# An antibody Fv against a fungal cytochrome b5 heme-binding domain protein

A tyrosine on a loop of the target lies where both chains of the starting antibody reach it, offering a ring to lean against and a hydroxyl for hydrogen bonding. The target is a fungal cytochrome b5 heme-binding domain-containing protein. None of these binders has been made or assayed; structures and outcomes alike are computed.

Target: MSSNTQVYSTKEVETHTTEQSAWVIIEGNVYDVTDFLEDHPGGKEILLSNCGKDSTELFQEYHTKKILAKTAEPMKIGVIAADSKI

Starting Fv: VH: QVQLVQSGAEVKKPGASVKVSCKASGYTSTNYSINWVRQATGQGLEWMGWIYMGKDFTGYAQKFQGRVTMTRNTSISTAYMELSSLRSEDTAVYYCAREAPLFFSPILDYWGQGTTVTVSS VL: QSVLTQPPSVSAAPGQKVTISCSGSSSKLEKYGVSWYQQLPGTAPKLLIYDNDERPSGIPDRFSGSKSGTSATLGITGLQTGDEADYYCGTVESPSRGLIVFGGGTKLTVL

Computed backbone of the complex, before any changes:
Amino acid sequence: MSSNTQVYSTKEVETHTTEQSAWVIIEGNVYDVTDFLEDHPGGKEILLSNCGKDSTELFQEYHTKKILAKTAEPMKIGVIAADSKI
Amino acid sequence: QVQLVQSGAEVKKPGASVKVSCKASGYTSTNYSINWVRQATGQGLEWMGWIYMGKDFTGYAQKFQGRVTMTRNTSISTAYMELSSLRSEDTAVYYCAREAPLFFSPILDYWGQGTTVTVSS
Amino acid sequence: QSVLTQPPSVSAAPGQKVTISCSGSSSKLEKYGVSWYQQLPGTAPKLLIYDNDERPSGIPDRFSGSKSGTSATLGITGLQTGDEADYYCGTVESPSRGLIVFGGGTKLTVL
């Protein structure tokens, strides 16, 4: 049991799509990238356009877990809820 | 299977404009940017700008600001670069390239075949 | 504004190793990744290396990259005549606006 792990719904993440609050889902993790927008090497508009949703597929095309561990981990705020009914 | 196919060679007079197209296939084009890079004969690569295919966002190199316009038609997955007020120094091969998304470095992973633009009197 | 400096040419014999440097502003190269592109004669550039040292699928491991401080390096071992090409580094010029800069390019001759 992890008391430090917050769980978010996709509906909540969908509301974080502005320069004031920007979140992205990658591999089941939720990242708050708000303070990274100005430093994003592909430009802030591209990063913003991928916020509020699951961008795992785009991220995995070129990035290893090395990039997630070094660059993204400090921005991680929690995880996405798993499917609850199967 | 990602492919970028550009329009054919152009011959223009000084003062004219040129519009080069770049048709994308094999991926969801609205998730990526298209960058434009030119290369004069015997010279290096010169980055011109980008357009995001998902929305009409652009960024232009300062040298081309005011002369270049990048546009898109998402229904046919096509990007366009228009360069106005042409002069002989604009004679070059013009490339489009897809920019891979997110996080660490600019990645121009797939390139079009190039479009030769010749500006002569 | 930013300049990425590459040697204009390098040469080596088949089977040998060569390195190509790329240097620039300390703040940009220290913070952001470098990509390397190969341009064979008469062709479009091709991505060789991204994020300093990552190889795309299909690029053989005799191509390598590294970055230290304000300098990035492309290494090519087991040189083949087919490696004769122009090589470019590229990185971010202005991150928030997505602006890119290339190095001036390096012509590799395989003698």

Numbering is sequential along each chain. Binder residues are labelled heavy or light, and all others belong to the target. The tyrosine is Tyr62, and near it heavy CDR-H3 reaches a hydrophobic patch that includes Phe36, Leu47 and Phe59. Each round makes one substitution in the reference, the best design so far.

## Heavy CDR-H1 and the tip of CDR-H3

Round 1 makes heavy T28N in CDR-H1, where the threonine has no lasting contact with the target. Our model suggests that it does not affect recognition, and the reference stands. The asparagine is equally unengaged, which probably explains the result, although heavy Trp50 gains a contact with Ile46.

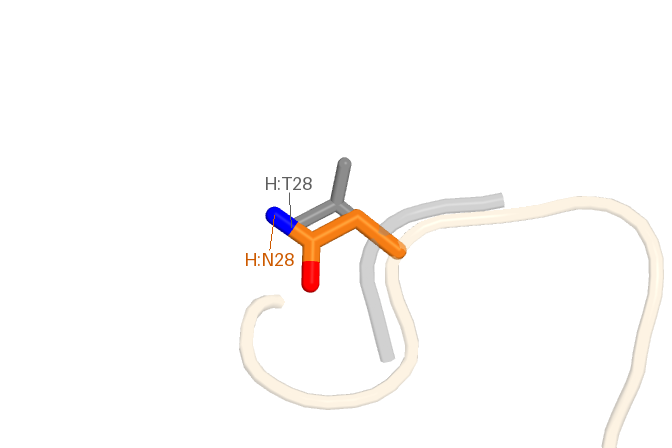
Heavy T28N, with the old side chain gray and the new one orange; target residues, blue in close-ups, are too distant to appear here. Each close-up shows one of several predicted models, with close polar atoms joined by dashes; the text goes by what most predictions agree on, which may be fewer bonds.

Round 2 makes heavy F104V in CDR-H3, replacing a ring that rests on Ile67. The substitution appears to boost predicted binding and is carried forward. Valine keeps the Ile67 contact, and neighbouring heavy Phe103 now reaches Ala72. A compact side chain may let the loop settle more closely into the hydrophobic patch.

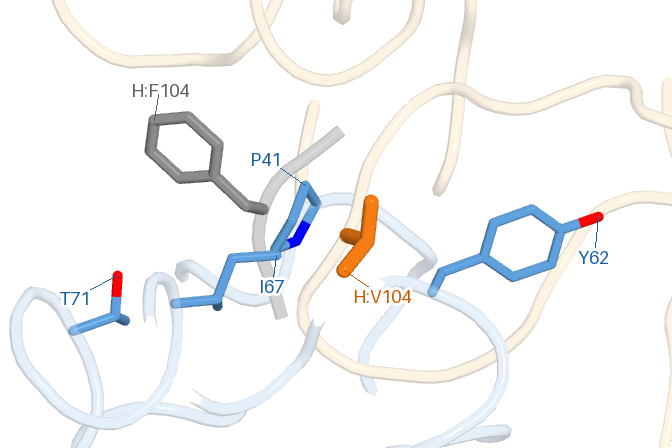
Heavy F104V with target Pro41, Tyr62, Ile67 and Thr71.

Round 3 changes that valine, still against Ile67, with heavy V104Y. Judged against the reference, it confers diminished predicted binding, so valine stays. Tyrosine also touches Ile67, but heavy Leu102 leaves Leu47 and Asn50, and a backbone hydrogen bond to His40 passes from heavy Phe103 to heavy Leu102. A ring here seems to displace the neighbouring residues.

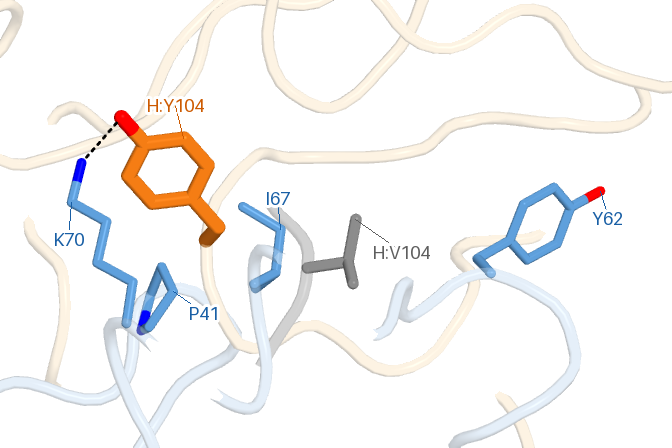
Heavy V104Y with target Pro41, Tyr62, Ile67 and Lys70.

## Light CDR-L3 and the hydrophobic patch

Round 4 makes light P95S in CDR-L3, where proline lies against Asp39 and shares a backbone hydrogen bond with Gly43. Our model suggests that recognition is about the same, and proline is retained. Serine preserves both interactions and adds a hydrogen bond to the Glu38 backbone. That bond may merely repay the cost of shedding water and loosening the loop.

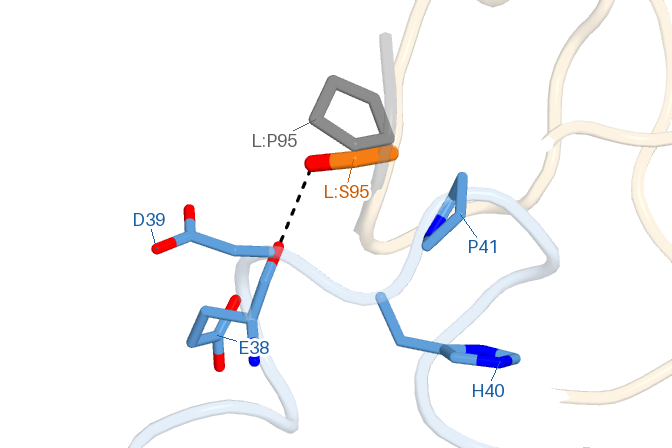
Light P95S with target Glu38, Asp39, His40 and Pro41.

Round 5, heavy V104I, adds a carbon to the valine that meets Ile67. In the predictions it appears neutral, leaving the reference unchanged. Isoleucine makes the same contact. Since both aromatic residues fare worse than valine, the position seems to prefer a beta-branched aliphatic side chain.

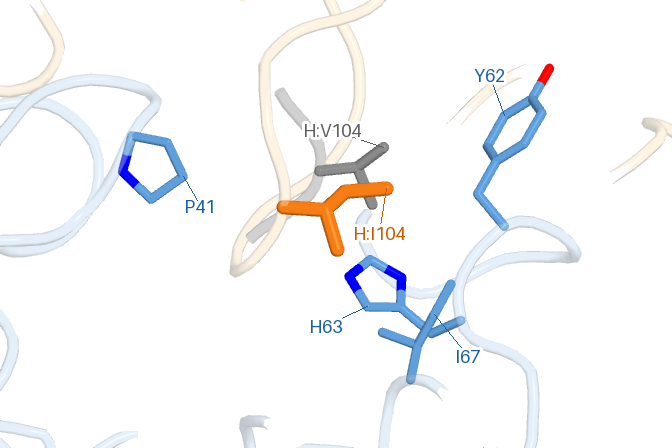
Heavy V104I with target Pro41, Tyr62, His63 and Ile67.

Round 6 makes heavy L102W in CDR-H3, where leucine sits against Leu47 and Asn50. Compared with the reference, modelled binding is weaker, and the substitution is dropped. Tryptophan touches Phe59 instead, while heavy Phe103 loses Ala72 and its backbone hydrogen bond to His40. The indole is probably too bulky for the loop to keep its seating, and a new salt bridge from light Asp51 to Lys70 does not compensate.

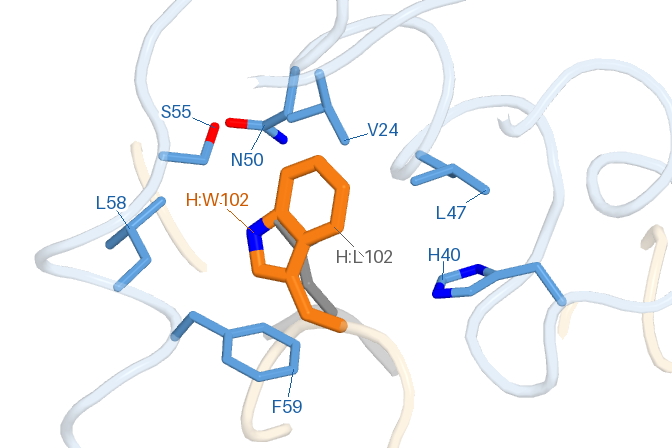
Heavy L102W with target residues including His40, Leu47, Asn50 and Phe59.

## Around Tyr62 and Leu58

Round 7 makes light Y50H at a framework position whose ring leans on Tyr62. Our model suggests that it enhances recognition, and it joins the reference. Histidine only grazes Tyr62, and the gains appear on the heavy chain: heavy Tyr52 trades its Ser49 contact for a hydrogen bond to Asn50, heavy Phe57 meets Ser49, and heavy Pro101 meets Ile46. Heavy Val104 leaves Ile67. The smaller ring may let the Fv shift into a better fit along the target's Ile46 helix.

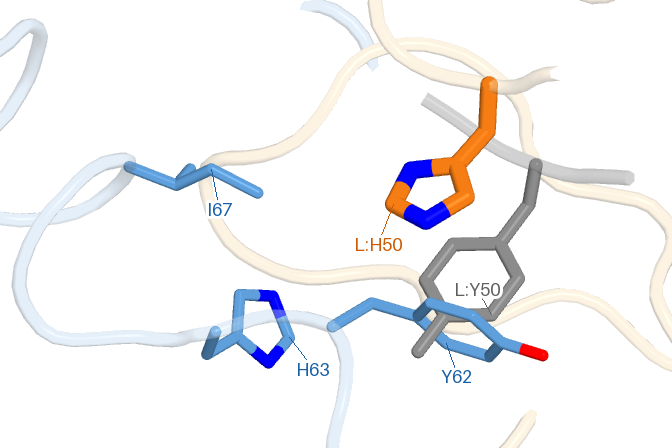
Light Y50H with target Tyr62, His63 and Ile67.

Round 8 makes heavy Y32Q in CDR-H1. This tyrosine touches Leu58 and Glu61 in the starting design but has no persistent contact in the reference. The substitution appears to compromise predicted binding severely and is discarded. Glutamine reaches Leu58, but among other shifts heavy Phe57 loses Ser49, heavy Pro101 loses Ile46 and heavy Phe103 loses Leu47. The position's own contacts do not explain so large a drop; perhaps the ring braces the adjacent loops.

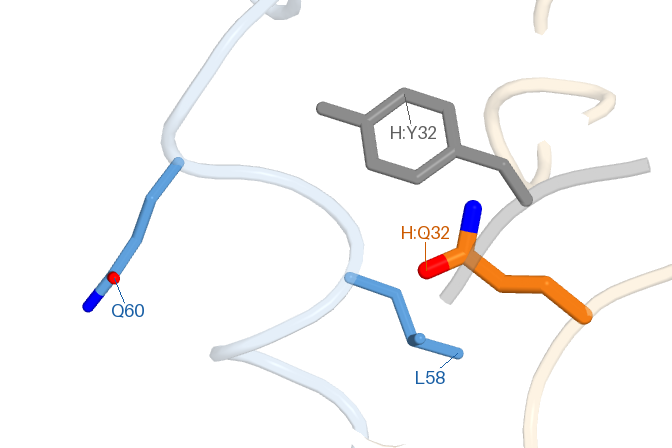
Heavy Y32Q with target Leu58 and Gln60.

## The light-chain loops

Round 9, light P95F, replaces the proline that contacts Asp39 and the Gly43 backbone. Judged against the reference, it confers greatly diminished predicted binding, and proline stays. The backbone bond survives, but the Asp39 contact goes, as does the hydrogen bond from heavy Tyr52 to Asn50. Because serine is tolerated, bulk is a likelier cause than the loss of proline's rigidity.

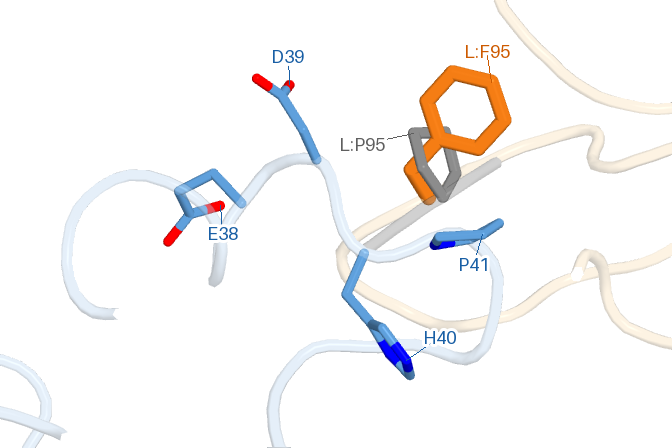
Light P95F with target Glu38, Asp39, His40 and Pro41.

Round 10 makes light E54D in CDR-L2, shortening a glutamate that forms a salt bridge with Lys66. Our model suggests no real effect on recognition, so the reference keeps glutamate. Aspartate only brushes Lys66 and Ile67, and light Asp53 also loses its bridge to Lys66. These charge pairs apparently contribute little, as is common where water competes for them.

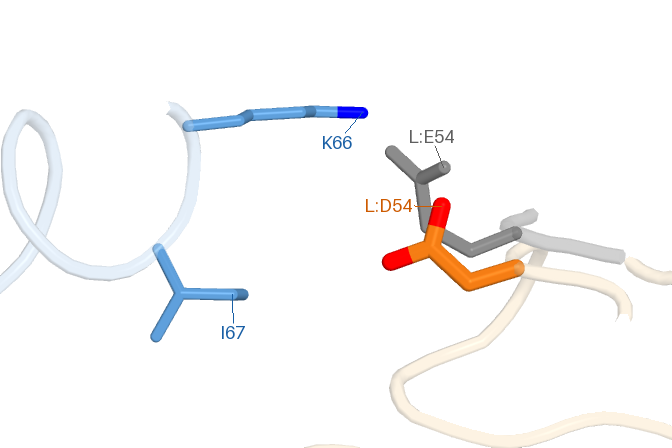
Light E54D with target Lys66 and Ile67.

Round 11 makes light G98L in CDR-L3, where glycine skims Pro41, Gly42 and Gly43. Predicted binding appears to suffer badly, and glycine is kept. Leucine presses against Gly42 and the heavy-chain contacts rearrange: heavy Pro101 moves from Ile46 to Leu58 and Tyr62, and heavy Phe103 loses Leu47. There is probably no room for so large a side chain beside this target loop.

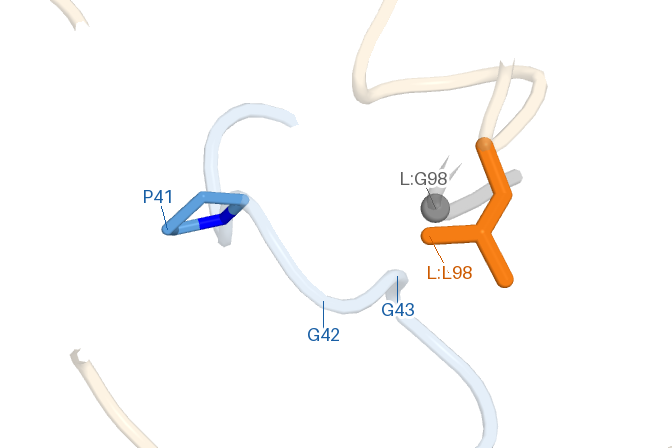
Light G98L with target Pro41, Gly42 and Gly43.

## The heavy chain along the Ile46 and Leu58 helices

Round 12 makes heavy P101V in CDR-H3, where proline touches Ile46 and hydrogen-bonds to His40 through its backbone. Relative to the reference, it confers improved predicted binding and is adopted. Valine keeps both interactions and adds Leu58. Its branched side chain likely fills the space between the aliphatic residues of these helices better.

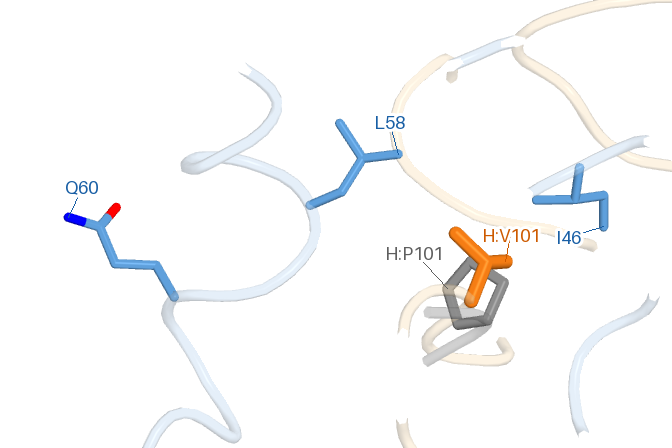
Heavy P101V with target Ile46, Leu58 and Gln60.

Round 13 applies heavy T28N to the updated reference, where the threonine still has no stable partner on the target. Our model suggests that recognition is unaffected, and threonine remains. Asparagine makes only glancing contact with Glu57, consistent with a position at the edge of the interface.

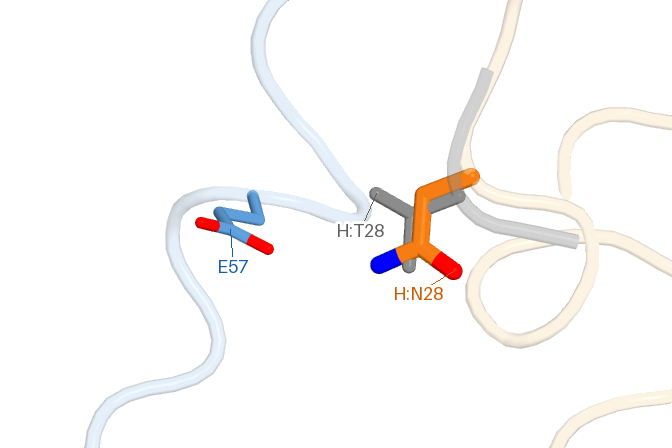
Heavy T28N with target Glu57.

Round 14 makes heavy Y52N in CDR-H2, where tyrosine lies on Ile46 and hydrogen-bonds to Asn50. The substitution appears to weaken computed binding sharply and is not kept. Asparagine bonds to Ser49 instead, heavy Trp50 also loses Ile46, and heavy Asn31 abandons Glu57 and Leu58 for Asn50 and Lys53. The new polar contacts seem a poor replacement for those the longer aromatic side chain supports.

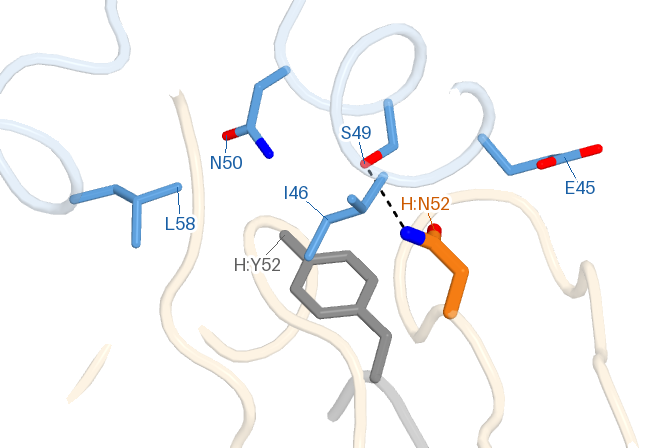
Heavy Y52N with target Glu45, Ile46, Ser49, Asn50 and Leu58.

Round 15, heavy Y52F, removes only the hydroxyl from the same tyrosine at Ile46 and Asn50. Judged against the reference, predicted binding is far weaker, and tyrosine stays. Phenylalanine still covers Ile46, and heavy Leu102 gains Phe59, but the hydrogen bond to Asn50 is gone. Both replacements at this position lose that bond, which points to the hydroxyl as the important feature.

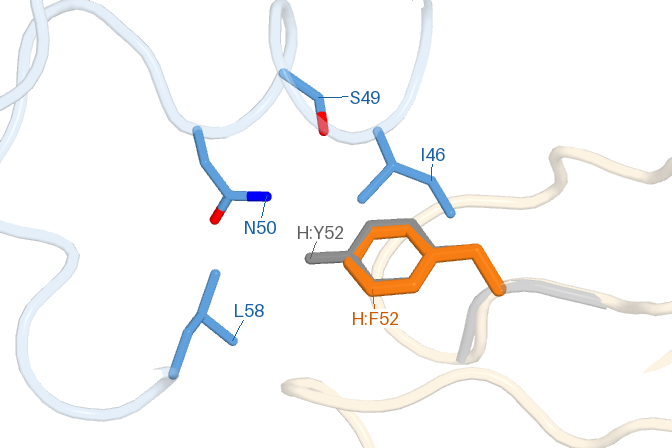
Heavy Y52F with target Ile46, Ser49, Asn50 and Leu58.

## The whole interface

The best design is the reference from round 12, carrying heavy F104V, light Y50H and heavy P101V. It is predicted to bind far better than the start, with moderate confidence in the modelled interface.

Final Fv: VH: QVQLVQSGAEVKKPGASVKVSCKASGYTSTNYSINWVRQATGQGLEWMGWIYMGKDFTGYAQKFQGRVTMTRNTSISTAYMELSSLRSEDTAVYYCAREAVLFVSPILDYWGQGTTVTVSS VL: QSVLTQPPSVSAAPGQKVTISCSGSSSKLEKYGVSWYQQLPGTAPKLLIHDNDERPSGIPDRFSGSKSGTSATLGITGLQTGDEADYYCGTVESPSRGLIVFGGGTKLTVL

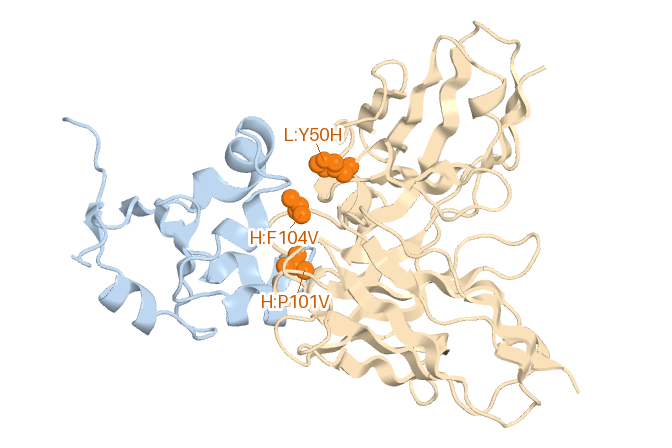
The final complex, with the target pale blue, the binder pale orange and side chains that differ from the start as orange spheres.

The predictions favor a hydrophobic CDR-H3 with carefully sized side chains. Heavy Val101 spans Ile46 and Leu58, and heavy Leu102 meets Leu47 and Leu58. Heavy Phe103 nestles among Val33, Phe36, Leu47, Phe59 and Ala72, though no round tests it directly. The loop's backbone hydrogen-bonds to His40, and heavy position 104 does best with valine or isoleucine.

Around that core, they favor tyrosine at heavy 52, apparently for its bond to Asn50, and tyrosine over glutamine at heavy 32. They prefer histidine to tyrosine at light 50 beside Tyr62, and small residues facing the target's Pro41 loop: proline or serine at light 95 and glycine at light 98. Heavy 28 and light 54 tolerate the conservative substitutions tried.

The changes to avoid, on these predictions, are an aromatic ring at heavy 104, tryptophan at heavy 102, bulk at light 95 or 98, and the loss of heavy Tyr32 or heavy Tyr52.